# Mutating an antibody Fv against a DUF4160 domain-containing protein from Rhodospirillaceae

Target, DUF4160 domain-containing protein: MPTLLVFNGFKLRLYFGDHGVPHVHLISADCAAVIAIETGEVITGDAPAAALETAHAYVAANRDALLTLWRK

Starting antibody Fv, heavy and light chains: VH: EVQLLESGGGLVQPGGSLRLSCAASGFTSRLSAMAWVRQAPGKGLEWVSRIYLKTGNTHYADSVKGRFTISRDNSKNTLYLQMNSLRAEDTAVYYCAGQEKDYDEDGDFRILSGFAHWGQGTLVTVSS VL: DIQMTQSPSSLSASVGDRVTITCRASQSVSDNLAWYQQKPGKAPKLLIYKASTLQTGVPSRFSGSGSGTEFSLTISGLQPDDFATYYCQQDYIQPITFGQGTKVEIK

A model of the two together, with the target as the first chain:
């Protein structure tokens, strides 16, 4: 599972071999959220707005690369 | 131990309103989220709404969206469900449920897949 | 929405039996799968979370397995206290959804 970004006590990760909607995980010691790669929306879980904003910007900027990683 | 106690159920006419309460006590800092889950007589379980305790973000089942509002009083450890525009199909026992925090082997937070804490339920009957 | 389908809807069994209940998801829920026991007039009780992790205080005769779309709850050596209705539940993608339930009855 590659760690895509580390920031402000958060990690953004992608897990190989999962089925369903392409997604990444936004994780910290206090919270976790699952974010759809194609939309940038939270599928489930929760995180502070500032962290979601950073994750959304990263996903939007890297969508095609993330979808390529998801398919591996 | 976390303890949850619902109140506020009763008989109400279609189109009416009702507010449910859930008093939480004990080690409530163990909770990541609280939810309402309902069960119609003789039927299965249906998730109604969830609130995440760190952010206050709320989520609803489509069947109640726009009619029900989940909220909490930060000072009292009390969860609420405001139910408006009630329909006969809203008749159910309403459970308050709590979801714990969990962590992976790296110490990072993990979303739990289950509700470890439940109240005894409160009955809402919507009938003419 | 992810539909959760349990099989069988009901079963009859004797004390000491091994019973297996299955839960199928309409699309992958990873390991974000929980199992509950519910007795008449009472709240559900969490048995298993993360597909296979036993909740504290639950007897070891309960076990869960599976990932993705196919999950099982197994009770090894059924006891009188185990006659109840069992539900699976996913929390991978909202809305949270439950299976329709499996009633385990005394034979």
């Amino acid at each position: 599972m590659p760690t895509l970004l580390v920031f402000n006590g958060f990690k953004l990760r992608l897990y190989f071999g999962d089925h369903g909607v392409p997604h990444v995980h936004l994780i910290s010691a206090d919270c976790a959220a699952v974010i759809a790669i194609e939309t940038g929306e939270v599928i489930t879980g929760d995180a502070p707005a500032a962290a979601l904003e950073t994750a959304h910007a990263y996903v939007a900027a890297n969508r095609d690369a993330l979808l390529t990683l998801w398919r591996k | 131990e976390v303890q949850l106690l619902e109140s506020g159920g009763g008989l109400v006419q279609p189109g009416g309103s009702l507010r449910l309460s859930c008093a939480a006590s004990g080690f409530t800092s163990r909770l990541s989220a609280m939810a309402w889950v309902r069960q119609a007589p003789g039927k299965g379980l249906e998730w109604v709404s969830r609130i995440y305790l760190k952010t206050g973000n709320t989520h609803y089942a489509d069947s109640v969206k726009g009619r029900f509002t989940i909220s909490r009083d930060n000072s009292k450890n009390t969860l609420y469900l405001q139910m408006n525009s009630l329909r006969a199909e809203d008749t159910a026992v309403y459970y308050c449920a709590g979801q714990e925090k969990d962590y992976d082997e790296d110490g990072d937070f993990r979303i739990l897949s289950g509700f470890a804490h439940w109240g005894q339920g409160t009955l809402v009957t919507v009938s003419s | 929405d992810i539909q959760m389908t349990q099989s069988p809807s009901s079963l009859s069994a004797s004390v000491g039996d091994r019973v297996t209940i299955t839960c199928r998801a309409s699309q992958s829920v990873s390991d974000n799968l929980a199992w509950y026991q519910q007795k008449p007039g009472k709240a559900p009780k969490l048995l298993i979370y993360k597909a296979s992790t036993l909740q504290t205080g639950v007897p070891s005769r309960f076990s869960g397995s599976g990932s993705g779309t196919e999950f099982s709850l197994t009770i090894s050596g059924l006891q009188p206290d185990d006659f109840a209705t069992y539900y699976c539940q996913q929390d991978y993608i909202q809305p949270i959804t439950f299976g329709q339930g499996t009633k385990v009855e005394i034979k």

Everything below, structures and outcomes alike, is what a structure prediction model expects rather than anything measured, and real binding may differ.

## Step 1: heavy Y52→F, heavy D108→R, light S30→Y

In the presence of heavy Y52→F, heavy D108→R and light S30→Y, binding to the target was predicted to be diminished, so the starting design stayed the incumbent. Numbers run sequentially along each chain. Heavy 52 is in CDR-H2, heavy 108 in CDR-H3 and light 30 in CDR-L1.

The mutations removed a hydroxyl, reversed a charge and swapped a small polar side chain for a large aromatic one. Neither the old nor the new binder was placed on the target reliably enough to read contacts, so nothing here says which change did the harm.

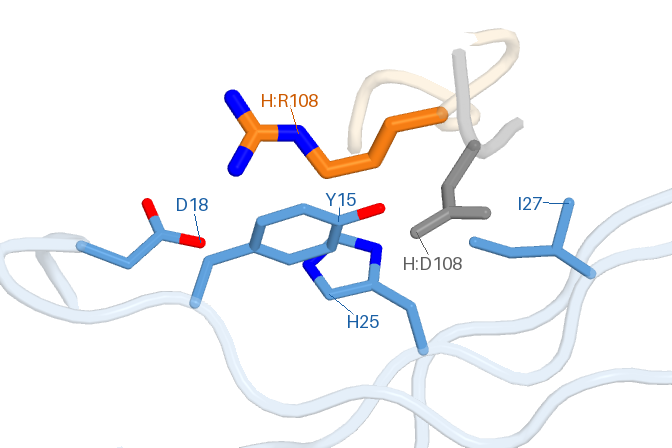
Close-up of heavy D108→R, the old binder laid onto the new pose, with the old side chain in gray, the new one in orange and target residues Y15, D18, H25 and I27 in blue. These views use one predicted model apiece and draw its polar contacts as dashes; the text goes by what most predictions agree on, which may be fewer bonds.

## Step 2: heavy Y52→F

For the binder carrying heavy Y52→F alone, the association with the target was predicted to be on par with the incumbent. The mutation was not carried forward.

Tyrosine and phenylalanine share the same aromatic ring and differ by one hydroxyl. That is a small change, which may be why little moved, but again neither version had a dependable set of contacts to compare.

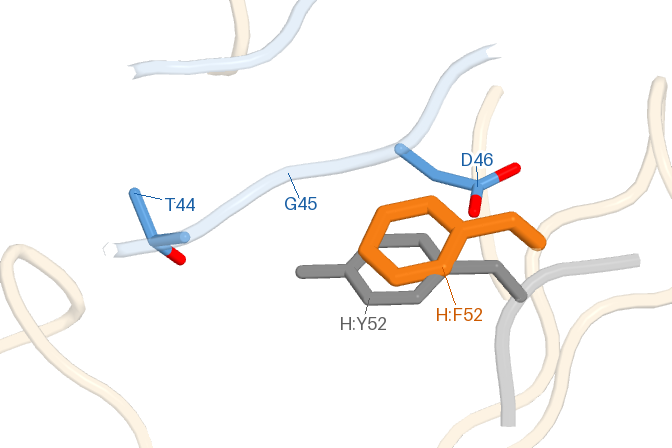
Close-up of heavy Y52→F with target residues T44, G45 and D46.

## Step 3: heavy K54→G, light S30→D, light I93→R

With heavy K54→G, light S30→D and light I93→R, the overall complex was predicted to be more tightly bound. All three mutations were carried into a new incumbent.

The old contacts could not be read, but the new ones could. Heavy G54, in CDR-H2, came just within reach of the target's D30 and C31. Light D30 made a similarly slight contact with the target's G20. Light R93, in CDR-L3, formed a salt bridge with the target's E41, something the uncharged isoleucine could not do. That charge pairing is the most tangible gain, though the three mutations arrived together and cannot be ranked.

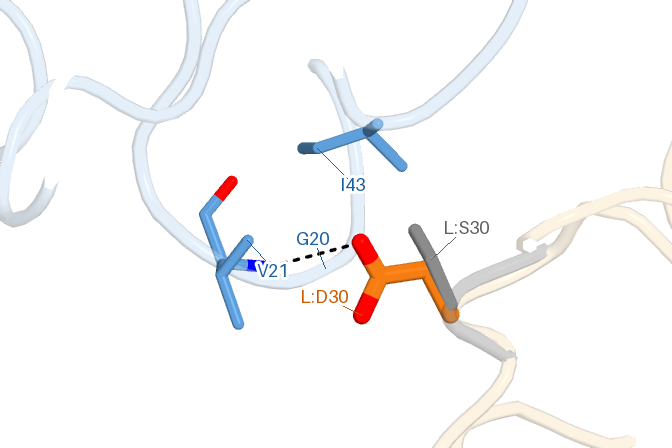
Close-up of light S30→D, the old binder laid onto the new pose, with target residues G20, V21 and I43.

## Step 4: heavy D104→Y, heavy D108→H

In the presence of heavy D104→Y and heavy D108→H, binding to the target was predicted to be diminished, and the incumbent stood.

Both positions are in CDR-H3. In the incumbent, D104 made a salt bridge with the target's R13 and a hydrogen bond to its Y15; Y104 kept only packing against Y15. D108 had packed against the target's K11 and I27 while making salt bridges with K11 and R13; H108 kept the packing and lost the salt bridges. Giving up two negative charges opposite a basic patch probably hurt, though the pair does not show which loss mattered more.

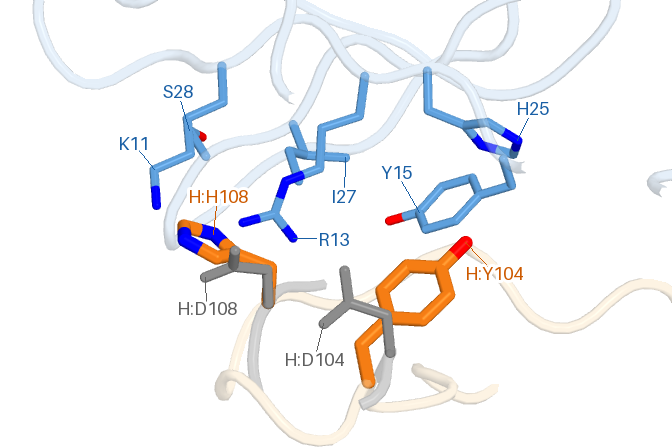
Close-up of heavy D108→H and heavy D104→Y with target residues K11, R13, Y15, H25, I27 and S28.

## Step 5: heavy Y52→S, heavy G54→R, light Y92→L

For the binder carrying heavy Y52→S, heavy G54→R and light Y92→L, the association with the target was predicted to be strongly disfavored relative to the incumbent, which was kept.

Before the change, heavy Y52 packed against the target's G45 and D46, heavy G54 lay lightly against D30 and C31, and light Y92 packed against I43. Afterward the model no longer placed the binder dependably, so none of the three new residues had contacts to report. Losing two aromatic rings from the interface may have contributed, but the bulky arginine came in at the same time.

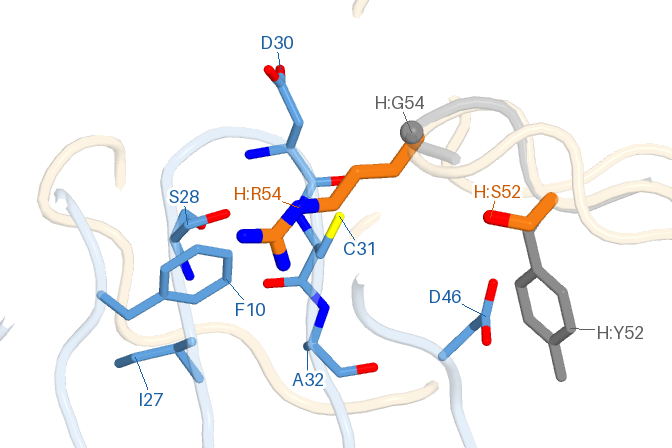
Close-up of heavy G54→R and heavy Y52→S, the variant laid onto the earlier design's pose, with target residues F10, I27, S28, D30, C31, A32 and D46.

## Step 6: heavy D104→Y, heavy R110→F, light D91→E

With heavy D104→Y, heavy R110→F and light D91→E, the overall complex was predicted to be more loosely bound. The incumbent was unchanged.

Heavy Y104 again packed against the target's Y15 without the salt bridge to R13 or the hydrogen bond to Y15. Heavy 110, also in CDR-H3, had only a slight contact with the target's A32 either way. In CDR-L3, light D91 had made a hydrogen bond to T44 through its backbone; E91 kept just a light touch on I43 and T44. The lost charge at heavy 104 is a reasonable suspect, since this was its second appearance in a weaker set, but it was not tested alone.

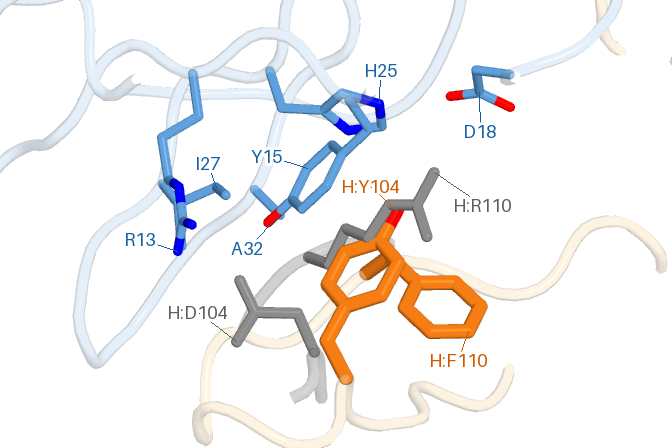
Close-up of heavy D104→Y and heavy R110→F with target residues R13, Y15, D18, H25, I27 and A32.

## Step 7: light Q94→N, light P95→L

In the presence of light Q94→N and light P95→L, binding to the target was predicted to be enhanced. Both mutations joined the incumbent.

These are neighbors in CDR-L3, and neither original residue had a steady contact with the target. N94 gained a side-chain hydrogen bond to the backbone of the target's G45. L95 still touched nothing consistently. Next door, light R93 added a backbone-to-backbone hydrogen bond with I43, while light D91 lost its backbone hydrogen bond to T44. Asparagine carries the same amide as glutamine on a shorter side chain, which may suit this spot better, but a contribution from L95 cannot be excluded.

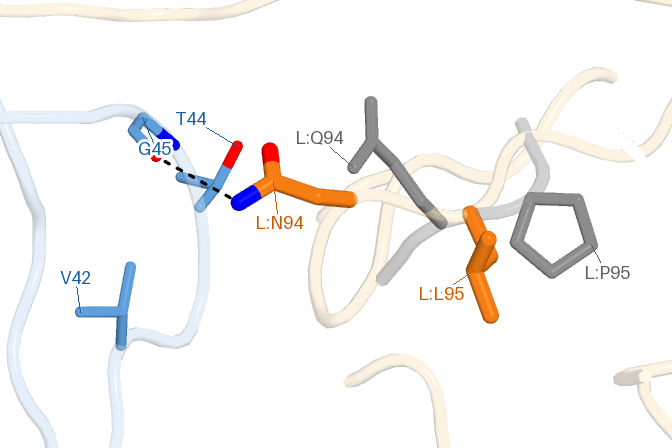
Close-up of light Q94→N and light P95→L with target residues V42, T44 and G45.

## Step 8: heavy T55→Y

For the binder carrying heavy T55→Y, the association with the target was predicted to be disfavored relative to the incumbent, so T55 was retained.

T55, in CDR-H2, made a side-chain hydrogen bond to the target's D46 and packed against D46, A47 and P48. Y55 kept the packing on A47 and P48, but its hydrogen bond to D46 now came from the backbone. Heavy Y52, G56 and I111 picked up contacts with G45, D46 and T44 respectively. Against that, heavy N57 lost its hydrogen bond to D46, and heavy K101 lost its salt bridge with D30 and its hydrogen bond to the backbone of A29. The larger ring may simply have been too big for a place that suited a small side chain.

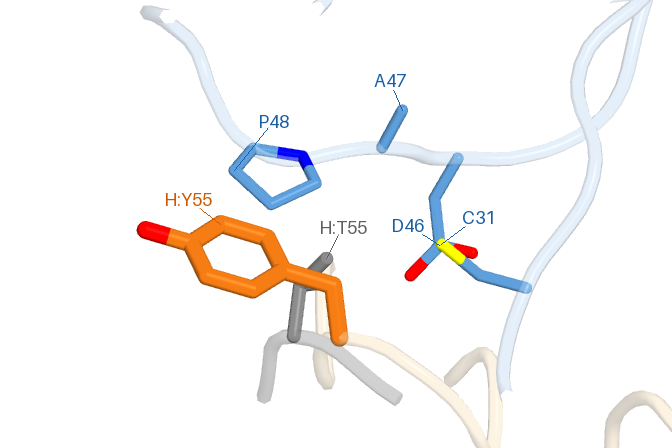
Close-up of heavy T55→Y with target residues C31, D46, A47 and P48.

## Step 9: heavy D108→A, heavy F109→I, light R93→H

With heavy D108→A, heavy F109→I and light R93→H, the overall complex was predicted to be much more loosely bound, and the incumbent stayed.

A108 still packed against the target's I27 but lost the salt bridges to K11 and R13. F109 had packed against D30, C31 and A32; I109 packed against A29 and D30 instead. Light H93 packed against E41 and hydrogen-bonded to the backbone of V42, keeping the backbone pairing with I43 but not the salt bridge. Heavy K101 also lost its contacts with A29 and D30. Missing charge at heavy 108 and light 93 is a likely part of the problem, with the shares unknown.

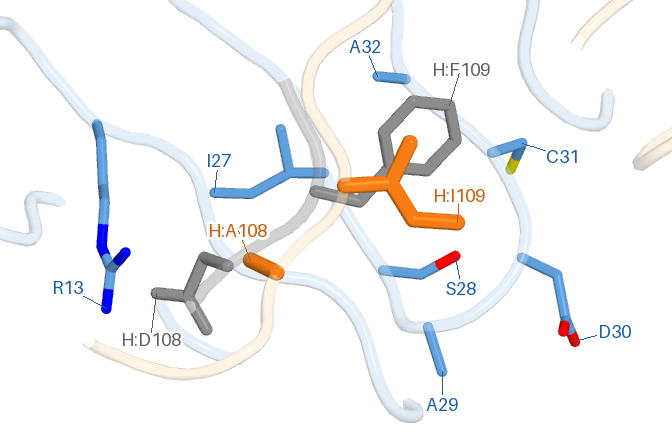
Close-up of heavy F109→I and heavy D108→A with target residues R13, I27, S28, A29, D30, C31 and A32.

## Step 10: heavy N57→P, heavy F109→W, light R93→K

In the presence of heavy N57→P, heavy F109→W and light R93→K, binding to the target was predicted to be essentially unaffected. None of the three was adopted.

Heavy P57 still packed against the target's D46 but lost N57's hydrogen bond to it. W109 packed against C31 and A32 and added side-chain hydrogen bonds to the backbones of S28 and A29. Light K93 held both the salt bridge with E41 and the backbone pairing with I43, as expected from a side chain with the same positive charge. Nearby, heavy T55 gave up its contacts with D46 and A47 and moved onto C31, while heavy Y52 gained a hydrogen bond to the backbone of G45.

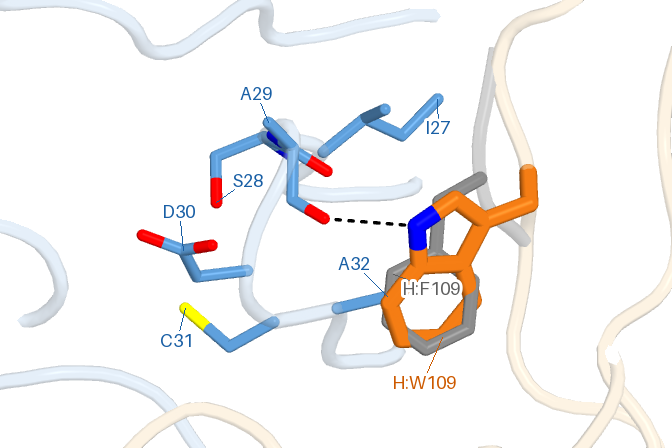
Close-up of heavy F109→W with target residues I27, S28, A29, D30, C31 and A32.

## Step 11: heavy Y52→Q, heavy N57→S

For the binder carrying heavy Y52→Q and heavy N57→S, the association with the target was predicted to be strongly disfavored relative to the incumbent, which carried on.

In the incumbent, Y52 packed against the target's G45 and D46, and N57 packed against D46 and hydrogen-bonded to it. With Q52 and S57, no trustworthy placement remained. Replacing an aromatic ring with a polar, flexible chain may be much of the reason, but the two changes were not separated.

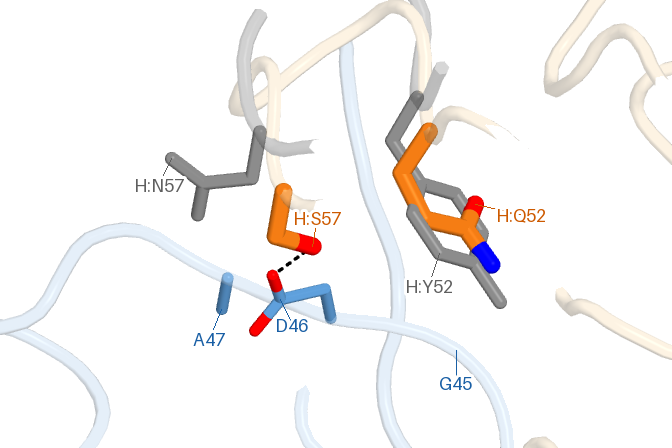
Close-up of heavy Y52→Q and heavy N57→S with target residues G45, D46 and A47.

## Step 12: heavy Y52→E, heavy N57→D

With heavy Y52→E and heavy N57→D, the overall complex was predicted to be far more loosely bound. The incumbent was kept.

The same two positions lost the same contacts with G45 and D46, and the binder again had no reliable placement. Here both new side chains were negatively charged and faced the target's acidic D46, so repulsion is a plausible addition to the loss of the ring.

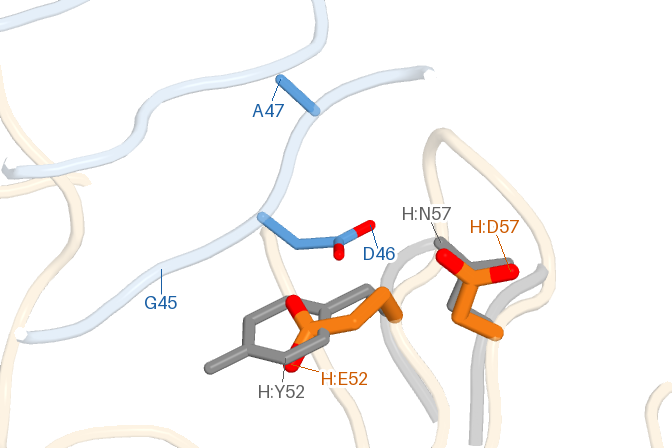
Close-up of heavy Y52→E and heavy N57→D, the variant laid onto the earlier design's pose, with target residues G45, D46 and A47.

## Step 13: heavy G54→H, heavy D106→N

In the presence of heavy G54→H and heavy D106→N, binding to the target was predicted to be about unchanged, and neither mutation was carried forward.

H54 packed properly against the target's D30 and C31, where G54 had only grazed them. In CDR-H3, D106 had made a salt bridge with R13; the uncharged N106 packed against M1 instead. Heavy D104 lost its own salt bridge with R13, and heavy K101 lost its contacts with A29 and D30. The extra packing at 54 may have offset some of these losses.

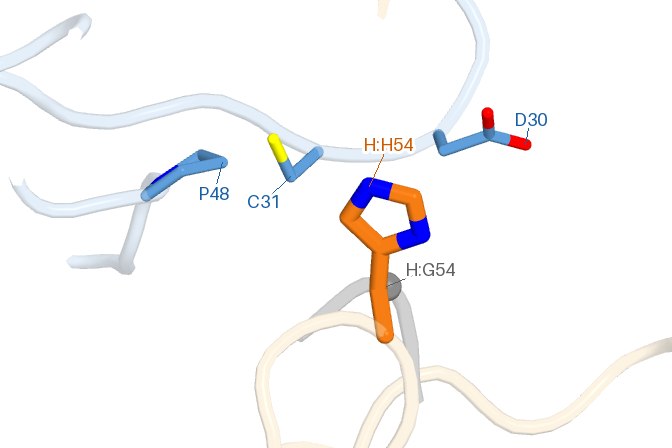
Close-up of heavy G54→H with target residues D30, C31 and P48.

## Step 14: heavy E105→I, heavy R110→H, light R93→K

For the binder carrying heavy E105→I, heavy R110→H and light R93→K, the association with the target was predicted to be on par with the incumbent, which remained in place.

Heavy E105 had made only a slight contact with the target's M1, and I105 made none that lasted. In this incumbent R110 packed against Y15 and H25 and made a salt bridge with D18; H110 kept only the packing on Y15. Light K93 again preserved the salt bridge with E41. Heavy D108 gained a hydrogen bond to Y15, while the salt bridges from heavy D104 to R13 and from heavy K101 to D30 disappeared. The contacts alone would suggest a weaker complex, so they do not fully explain the tie.

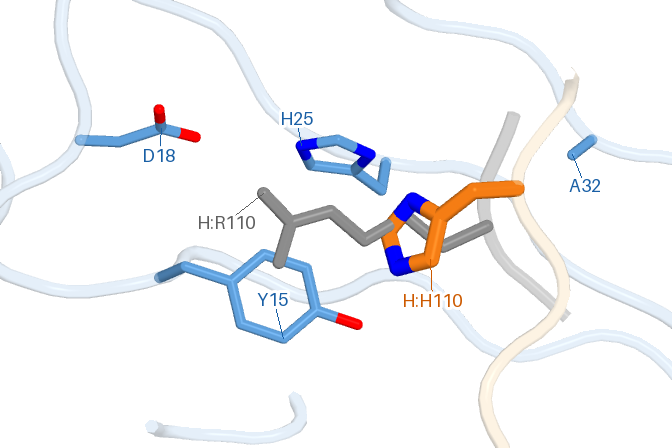
Close-up of heavy R110→H with target residues Y15, D18, H25 and A32.

## Step 15: heavy F109→Q

With heavy F109→Q, the overall complex was predicted to be more loosely bound, and F109 stayed in the incumbent.

Q109 made side-chain hydrogen bonds to the backbones of the target's S28 and A29 and still packed against C31 and A32, but not D30. Heavy K101 lost its salt bridge with D30 and its hydrogen bond to the backbone of A29. Tryptophan had made the same new hydrogen bonds in a set that held level, so the missing aromatic surface may be what glutamine could not replace.

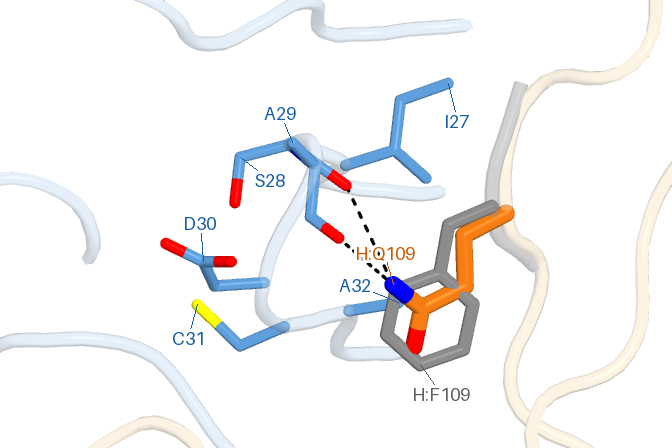
Close-up of heavy F109→Q with target residues I27, S28, A29, D30, C31 and A32.

## Step 16: heavy Y52→F

In the presence of heavy Y52→F, now made on the updated incumbent, binding to the target was predicted to be greatly enhanced. The mutation was adopted.

F52 packed against the target's G45 and D46, just as Y52 had. The tyrosine hydroxyl had no recorded hydrogen bond in the incumbent, so removing it may have spared a polar group an unrewarding position. Still, the unchanged contacts do not account for so large a gain, and the same mutation had made no clear difference on the starting design.

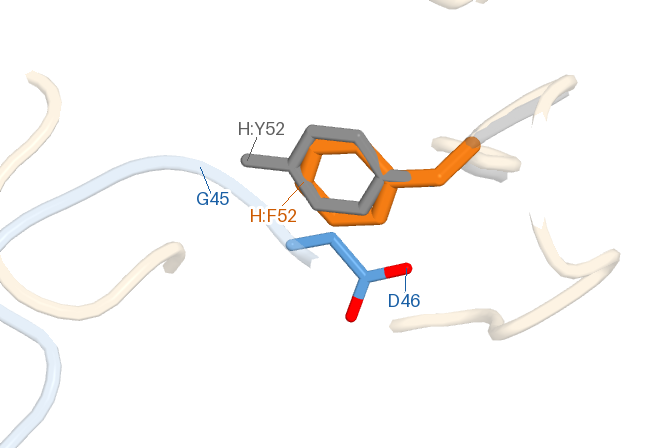
Close-up of heavy Y52→F with target residues G45 and D46.

## The overall best

The binder from the last step was the best overall, and was predicted to be far better than the start. It combined heavy Y52→F and K54→G with light S30→D, I93→R, Q94→N and P95→L.

Final design, heavy and light chains: VH: EVQLLESGGGLVQPGGSLRLSCAASGFTSRLSAMAWVRQAPGKGLEWVSRIFLGTGNTHYADSVKGRFTISRDNSKNTLYLQMNSLRAEDTAVYYCAGQEKDYDEDGDFRILSGFAHWGQGTLVTVSS VL: DIQMTQSPSSLSASVGDRVTITCRASQSVDDNLAWYQQKPGKAPKLLIYKASTLQTGVPSRFSGSGSGTEFSLTISGLQPDDFATYYCQQDYRNLITFGQGTKVEIK

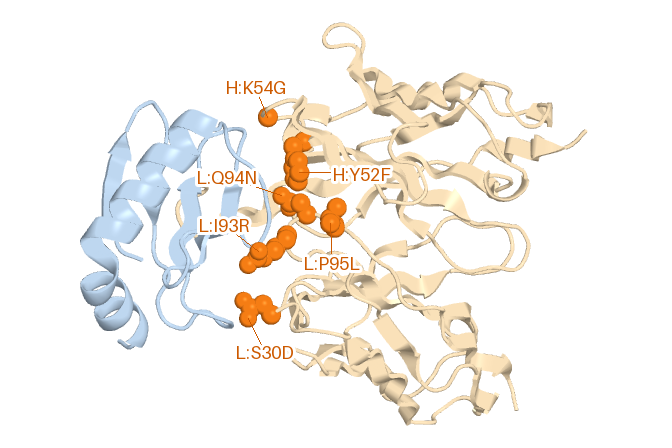
The whole final complex, with the target in pale blue, the binder in pale orange and the side chains that differ from the start as orange spheres.

## What this target wants from a binder

The predictions favor acidic side chains in CDR-H3 facing the target's K11 and R13. Heavy D108 and D104 are the main examples: every set that replaced either one fared worse, although always alongside other mutations. D106 also pairs with R13, but asparagine was tolerated there in combination with G54→H.

At heavy 52, they favor an aromatic ring against G45 and D46, with phenylalanine the best choice in the final context. Serine, glutamine and glutamate all appeared in sets that did far worse. Beside it, a small threonine at heavy 55 is preferred to tyrosine, a comparison made in isolation. Heavy N57 contacts D46, yet proline there was tolerated in one combination, so its hydrogen bond may not be essential.

Heavy 109 favors an aromatic side chain against D30, C31 and A32. Glutamine alone was worse, and tryptophan was tolerated within a set.

On the light chain, a positive charge at 93 suits the target's E41; arginine and lysine both kept that salt bridge. N94 adds a hydrogen bond to G45, though its benefit was never separated from that of L95. Light D30 contacts G20 and V21 in the final model, while neighboring D31 sits near the target's D18, a like-charge pairing that was never tested.

The things to avoid are losing the acids opposite K11 and R13, putting polar or acidic side chains at heavy 52, and crowding heavy 55. A contact count is also a poor guide by itself: heavy K101's contacts with A29 and D30 vanished in steps that held level, and the large gain from Y52→F came with no new contact at that residue.